Reshaping a nanobody against a Clostridioides difficile DUF11 protein

A glutamate stands on one strand of the target, the DUF11 domain-containing protein of Clostridioides difficile, with an aspartate two places along. This acidic patch, the surrounding strands and nearby loops form the site for a nanobody, a single antibody domain with binding loops CDR1, CDR2 and CDR3.

Target sequence: VSQTAIGTIINTATVSSTTPDPNPDNNTSTSEIDISSSADISVVKRSNQIVVVPGDVLDYTIEVRNAGPSTAQNVTLTDNIPASILSPEYSIDNGVTFQPWNGSLSIGTLDAGEIRNIIIRGIVSQTAIGTIINTATVSSTTPDPNPDNNTSTSEIDISSSADISVIKLA

Starting nanobody: QVQLQESGGGLVQAGGSLRLSCAASGSTSNITKMGWYRQAPGKQRELVAVISEEQTYLADSVKGRFTISRDNAKNTVYLQMDSLRPEDTAVYYCNARETGYPYKSYWGQGTQVTVSS

Here is the predicted structure of the unmutated complex.
């Protein structure tokens, strides 16, 4: 299956196969093959920090992936950073450079099988309490029949001390 | 979806030990973080311990006395409580959290821990 198109001899059930053709002859023939673009864009948002204290730098790693089969066009990452995280900024070069985060990032085109990694970081507010819940959403103008995987939420507890032990769980 | 079963609470003398267990059942494949919280009468619920795949956290008030651990095969988290003090008296709640969409947080019913002087 091509990255730019789907031969619908497979007839993708979620997008092109549910768009009935008003031509009545289409109902009884296999001579018409629908070709449509379909991508499966997903996002996973993670942090290695399970607890933070006010004043910590908090890092998120965001992985945007297109499982295909088609190329995804106009991919956009949106993340409304909670107010408890100050001065948010992002990196698209694995933390080498950072720019201010303003709520969204145009990723552009994402080929089938391609992964794009984004880091978002900020400073935990001195007034932050409880839990920091931060949700990232990805979208595309290419149809995506699997919307359940285009939103990801990270949750991090806030405490007065972050003496965290690293262990390998068996 | 996810059910949490706590056990191991009870009455103990100061200086004694208890081991709390929290078994998660149901659709547990997306649980990424489990923890223990406690609430004493007239006080706010407070974080005691959290465990994820690679990290643990213990609150300052229990560090050195409590240990959190996980049995991945049983989806069970344990809180080992040593050198118990009367101020550890509280209802202890297990919590489990899913990443995925939407975000979900599950709470146990709570287990009473009472430490007598």
């Amino acid at each position: 299956v091509s990255q730019t198109a789907i031969g619908t001899i497979i007839n993708t059930a979620t997008v092109s196969s549910t768009t009935p053709d008003p031509n009545p002859d289409n109902n009884t023939s296999t001579s018409e093959i629908d070709i449509s673009s379909s991508a499966d864009i997903s996002v996973v948002k993670r942090s290695n920090q399970i607890v933070v204290v006010p004043g910590d730098v908090l890092d998120y790693t965001i992985e945007v992936r297109n499982a295909g089969p088609s190329t995804a066009q106009n991919v956009t990452l949106t993340d409304n950073i909670p107010a408890s995280i100050l001065s948010p900024e992002y990196s698209i070069d694995n933390g080498v450079t950072f720019q201010p985060w303003n709520g969204s990032l145009s990723i552009g085109t994402l080929d089938a099988g391609e992964i794009r990694n984004i880091i978002i970081r900020g400073i935990v507010s001195q007034t932050a309490i409880g839990t920091i819940i931060n949700t990232a959403t990805v979208s595309s103008t290419t149809p995506d029949p699997n919307p359940d995987n285009n939103t990801s939420t990270s949750e991090i507890d806030i405490s007065s001390s972050a003496d965290i032990s690293v262990i390998k769980l068996a | 979806q996810v059910q949490l079963q706590e056990s191991g609470g009870g009455l103990v003398q100061a200086g004694g030990s208890l081991r709390l267990s929290c078994a998660a059942s149901g659709s547990t494949s997306n649980i990424t973080k489990m923890g223990w919280y406690r609430q004493a009468p007239g006080k706010q619920r407070e974080l005691v311990a959290v465990i994820s795949e690679e990290q643990t956290y213990l609150a300052d008030s229990v560090k050195g006395r409590f240990t959190i651990s996980r049995d991945n095969a049983k989806n069970t988290v344990y809180l080992q409580m040593d050198s118990l003090r009367p101020e550890d008296t509280a209802v202890y709640y297990c919590n489990a959290r899913e990443t995925g969409y939407p975000y979900k947080s599950y709470w146990g019913q709570g287990t009473q821990v009472t430490v007598s002087s």

All structures here are computed, and so is every verdict on whether a change helps binding, harms it or leaves it alone. Residues are numbered sequentially along each chain, without an antibody numbering scheme. Each step makes one or more swaps in the template, the best design so far, and is compared with it.

Problem 1. Binder Tyr103, in CDR3, rests against target Ile133, Thr153 and Glu155. What does Y103L do?

Solution. The modelled interface deteriorates, and the template stays. The leucine variant cannot be placed reliably on the target, so its contacts are unknown. A flat ring probably spans these target side chains better than a shorter, branched group can.

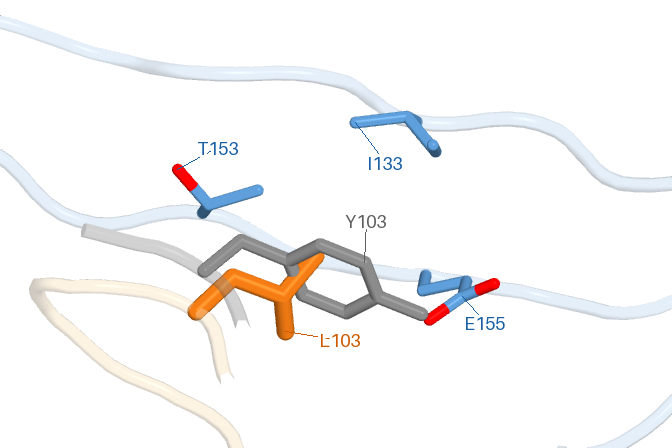
Y103L beside target Ile133, Thr153 and Glu155, with the old side chain gray, the new one orange and target residues blue. Throughout, dashed lines are the polar contacts of just the one model drawn; only those that persist from model to model count as bonds in the text.

Problem 2. Next door, binder Pro102 has no consistent contact with the target. How does P102T fare?

Solution. The predicted effect is strongly positive, and P102T enters the template. The threonine only grazes target Thr153, but other binder residues shift: Tyr101 trades its packing against target Thr151 for Asp148 and Asn149, and Lys33 settles against target Glu155. Proline restricts the backbone, so removing it may let CDR3 fit the surface better.

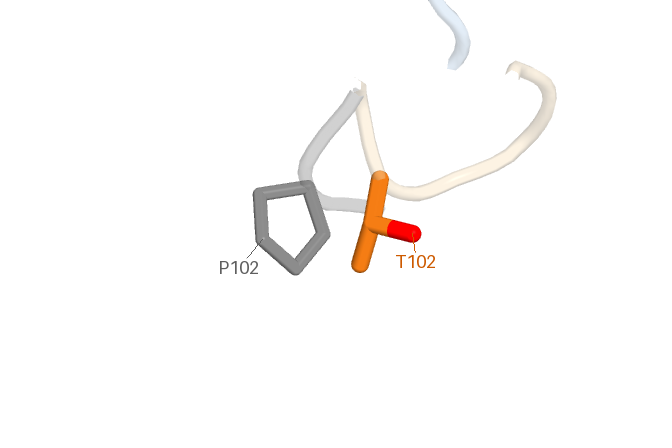
The P102T swap, with no target residue near enough to be drawn.

Problem 3. In CDR2, binder Thr56 lightly brushes target Ile50, Ser165 and Ile167. What follows from T56L?

Solution. The modelled interaction gets stronger, and Leu56 is carried forward. It lies against target Ile167 and Leu169, and its backbone forms a hydrogen bond with that of Ile167. Binder Tyr57 also gains a hydrogen bond to target Ser161. Leucine probably suits these greasy neighbors better than a small polar residue, helping the two backbones line up.

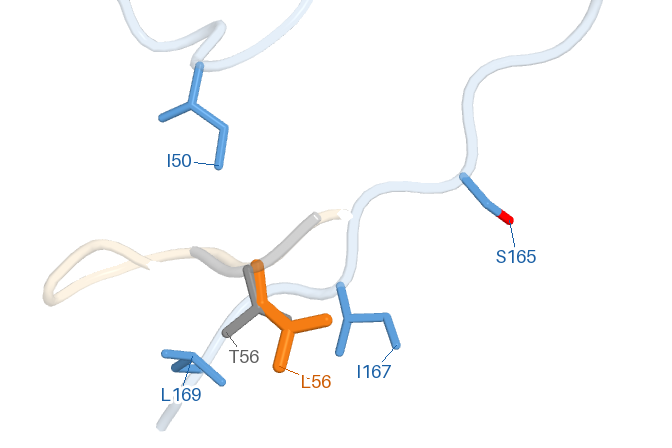
T56L among target Ile50, Ser165, Ile167 and Leu169.

Problem 4. Binder Gly100, in CDR3, makes a backbone-to-backbone hydrogen bond with target Thr153. What is the effect of G100R?

Solution. It is predicted to be strongly deleterious and is dropped. No dependable bound arrangement emerges. Glycine has no side chain and can adopt unusual backbone angles, and either property may matter where the chains come so close.

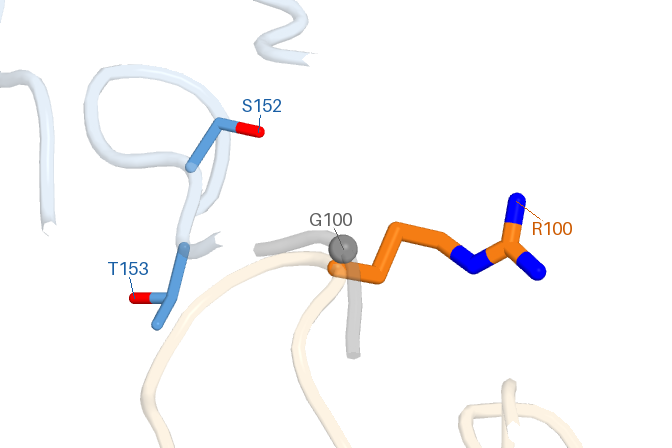
G100R next to target Ser152 and Thr153.

Problem 5. The backbone of binder Glu54, in CDR2, hydrogen-bonds to that of target Leu169. Binder Arg97, in CDR3, lies along target Glu155 and forms salt bridges with it and Asp157. What happens with E54F and R97M together?

Solution. The pair scores far below the template and is discarded. Its position on the target is too uncertain to read contacts from. Losing a positive charge at the acidic patch is a plausible cause, but this step cannot separate that from the effect of the new phenylalanine.

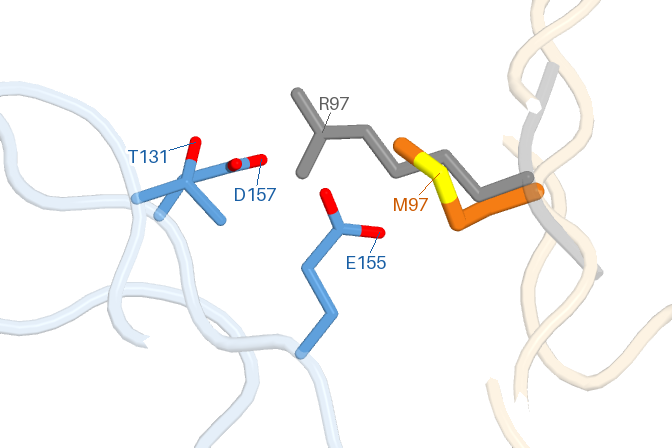
R97M with target Thr131, Glu155 and Asp157.

Problem 6. Binder Val50, in CDR2, is in slight contact with target Ile50, Val51 and Asp157. How does V50F compare?

Solution. The modelled interface deteriorates sharply, so valine stays. The prediction does not settle on a trustworthy complex. Light contact need not mean spare room, and the ring may simply be too large for the gap.

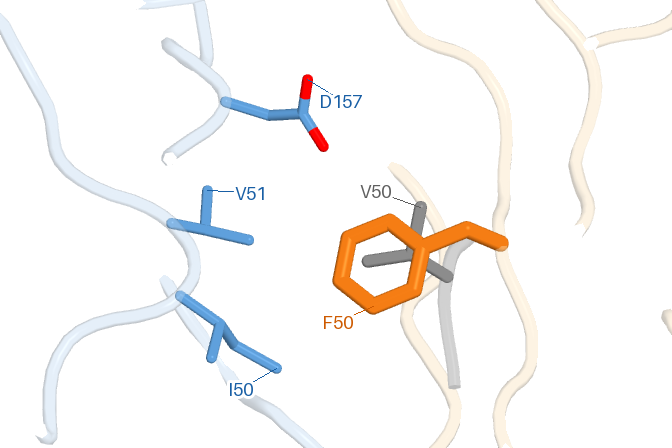
V50F near target Ile50, Val51 and Asp157.

Problem 7. In CDR3, binder Glu98 has no lasting target contact, while binder Thr99 leans on target Glu155. What comes of E98I with T99S?

Solution. Together they are predicted to be beneficial, and both join the template. Ile98 still makes no regular contact, Ser99 just skims target Thr153 and Glu155, and binder Arg97 gains a hydrogen bond to target Thr131. Removing a negative charge near an acidic surface could help, as could a smaller side chain that lets the loop settle. Neither swap can be credited alone.

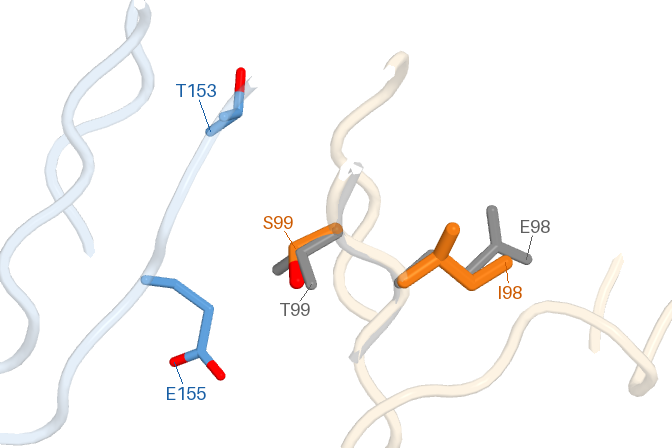
E98I and T99S with target Thr153 and Glu155.

Problem 8. Binder Ser52, in CDR2, sits at the fringe of target Ile50 and Leu169, and binder Gly100 retains its backbone bond to target Thr153. What does S52N combined with G100R give?

Solution. The modelled interaction gets weaker, and neither swap is kept. Arg100 preserves the backbone bond. Asn52 presses against target Ile50, as do binder Lys33 and Val50, and binder Gln55 hydrogen-bonds to its backbone. Meanwhile binder Leu47 loses its packing against target Val51, and binder Tyr57 and Asp60 lose hydrogen bonds to target Ser161. The nanobody seems to shift toward target Ile50 at the expense of other contacts. Step 4 makes the arginine the likelier cause of the decline.

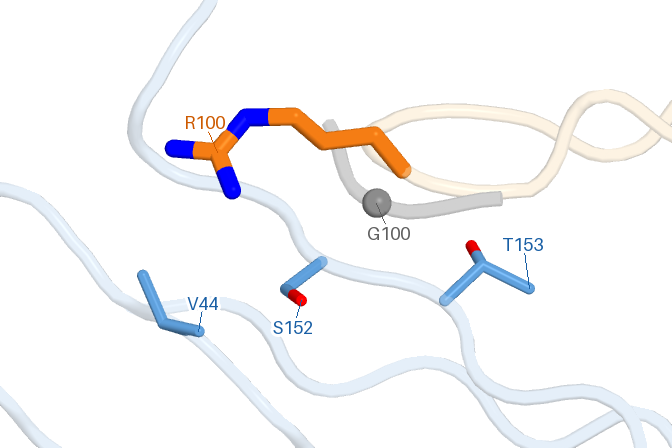
G100R with target Val44, Ser152 and Thr153.

Problem 9. Binder Glu53, in CDR2, has only a glancing contact with target Leu169. What does E53D change?

Solution. The swap is predicted to be neutral, and the template stands. Aspartate touches Leu169 just as lightly, although binder Gln55 loses its packing against target Val166. Shortening a peripheral side chain while keeping its charge apparently matters little.

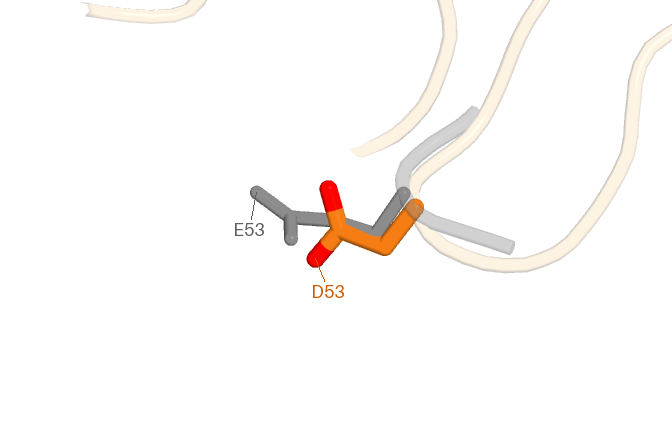
The E53D swap, with no target residue within drawing range.

Problem 10. The template now carries Ile98 and Ser99 just before binder Gly100, whose backbone pairs with target Thr153. How does G100R alone fare in this setting?

Solution. The predicted effect is strongly negative, and glycine remains. Arg100 loses the backbone bond and merely brushes target Thr151, Ser152 and Thr153. Binder Tyr101 gains contact with target Asp148, while binder Tyr57 loses its bond to target Ser161. The altered loop seems no more able to accommodate arginine. The milder decline in step 8 hints that S52N partly compensates, though it is untested by itself.

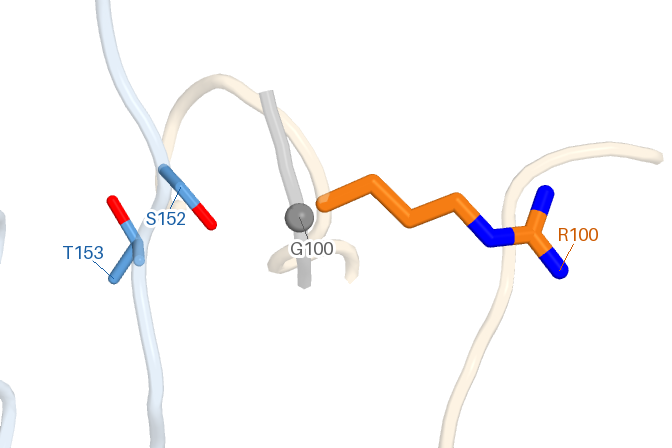
G100R alongside target Ser152 and Thr153.

Problem 11. Binder Tyr57, in CDR2, nestles against target Val51 and Ile164 and hydrogen-bonds to target Ser159 and Ser161. What is the result of Y57F?

Solution. The variant scores about level with the template, which keeps tyrosine. Without the hydroxyl the hydrogen bonds disappear, but the ring still lies against Val51 and Ile164 and also rests on Ser159. Ring packing therefore seems to matter more here. It also suggests that losing the Ser161 bond does not by itself explain the declines in other steps.

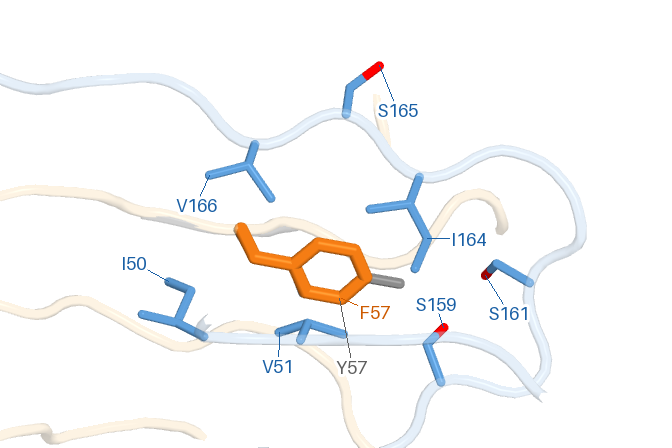
Y57F amid target Ile50, Val51, Ser159, Ser161, Ile164, Ser165 and Val166.

Problem 12. Binder Tyr103 still covers target Ile133, Thr153 and Glu155. Where does Y103W lead?

Solution. The modelled interaction gets much weaker, so tyrosine is retained. Tryptophan touches the same residues, but binder Lys33 loses its packing against target Glu155, binder Tyr57 loses its bond to target Ser161, and binder Asp60 comes near the like charge of target Asp163. The larger ring may nudge the whole nanobody out of position. Since leucine also does worse, this spot appears to favor tyrosine's particular size and shape, or perhaps its hydroxyl.

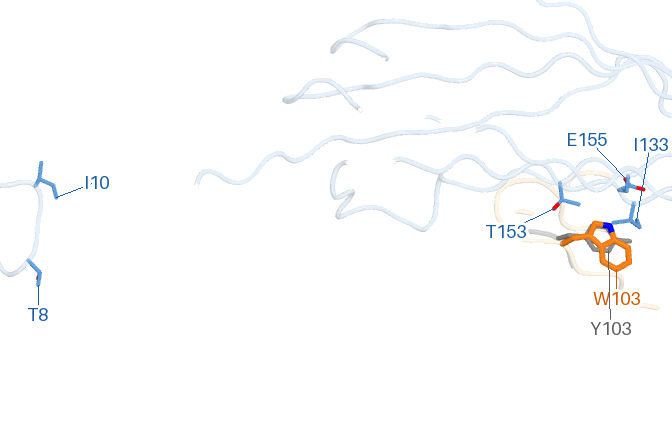
Y103W with target Thr8, Ile10, Ile133, Thr153 and Glu155.

Problem 13. Binder Leu56 lies against target Ile167 and Leu169 and pairs its backbone with Ile167. What does L56I do?

Solution. The modelled interface is essentially unchanged, and leucine stays. Isoleucine reproduces both the packing and the backbone bond, and binder Asp60 adds a hydrogen bond to the backbone of target Asp163. Hydrophobic bulk of this size seems to count for more than where the side chain branches.

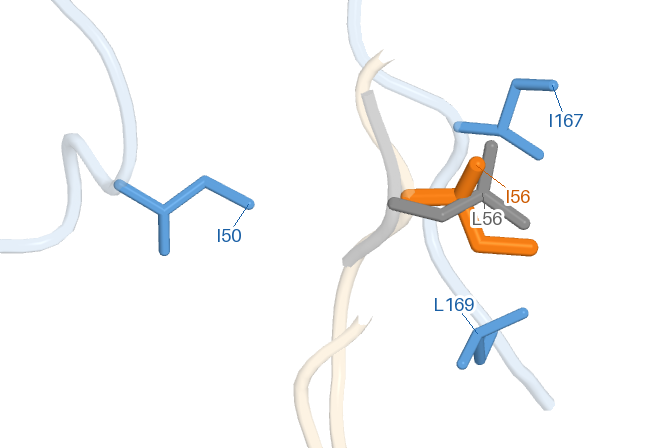
L56I beside target Ile50, Ile167 and Leu169.

Problem 14. Binder Gly100 meets target Thr153 backbone to backbone. What is the outcome of G100V?

Solution. It scores far below the template and is set aside. Val100 keeps that bond and adds one from its backbone to target Ser152, while binder Tyr101 reaches target Val44. However, binder Arg97 loses its bond to target Thr131, and binder Tyr57 its bond to target Ser161. Preserving the local bond is evidently not enough; fitting a side chain here may strain the loop or shift the binder.

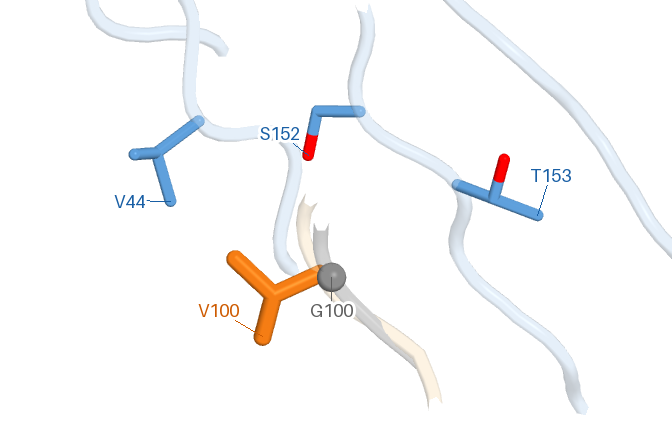
G100V near target Val44, Ser152 and Thr153.

Problem 15. With binder Gly100 still bonded to the backbone of target Thr153, what does G100I bring?

Solution. The modelled interface deteriorates markedly, and the template is unchanged. The backbone of Ile100 bonds to target Ser152, and binder Ser99 takes over the pairing with Thr153, as though the loop has slipped. Binder Lys33 exchanges packing against target Glu155 for a bond to its backbone. At target Ser161, binder Tyr57 loses its bond and a backbone bond from binder Asp60 gives way to a side-chain one. Charged and hydrophobic replacements all do poorly, which points to a need for glycine's smallness or flexibility.

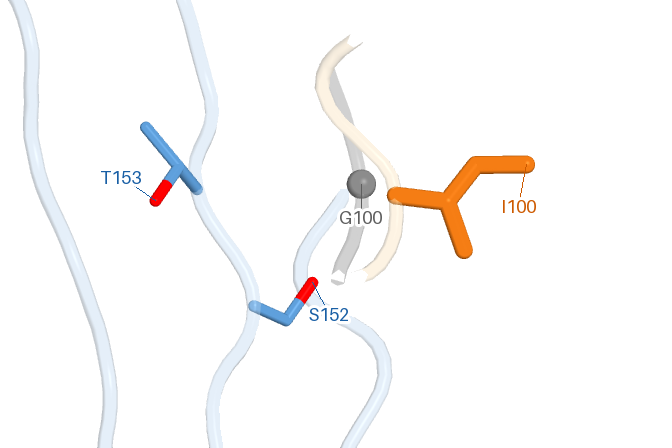
G100I next to target Ser152 and Thr153.

The best design overall is the template from step 7, carrying T56L, E98I, T99S and P102T. It scores far above the starting nanobody, and its predicted interface is moderately confident.

Final nanobody: QVQLQESGGGLVQAGGSLRLSCAASGSTSNITKMGWYRQAPGKQRELVAVISEEQLYLADSVKGRFTISRDNAKNTVYLQMDSLRPEDTAVYYCNARISGYTYKSYWGQGTQVTVSS

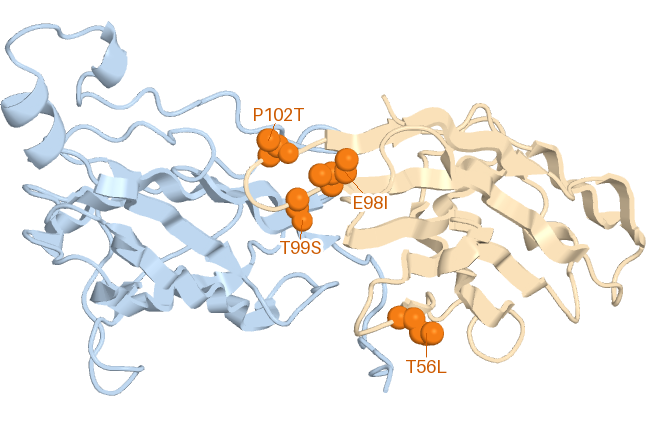
The whole final complex, with the target pale blue, the binder pale orange and side chains that differ from the start as orange spheres.

For this target, the predictions favor positive and hydrogen-bonding partners at the acidic patch. Binder Lys33 and Arg97 form salt bridges with target Glu155 and Asp157, and binder Tyr37 bonds to Asp157, although none is tested in isolation. In CDR3, they favor glycine at 100 against the backbone of target Thr153, threonine over proline at 102, tyrosine at 103 across target Ile133, Thr153 and Glu155, and Ile98 with Ser99 as a pair.

In CDR2, the models favor leucine or isoleucine at 56 against target Ile167 and Leu169, where the two backbones also pair. An aromatic ring at 57 covers target Val51 and Ile164, with the hydroxyl optional, and either acidic residue serves at 53. The changes to avoid, by these predictions, are arginine, valine or isoleucine at binder position 100, leucine or tryptophan at 103, phenylalanine at 50, and the combination of E54F with R97M.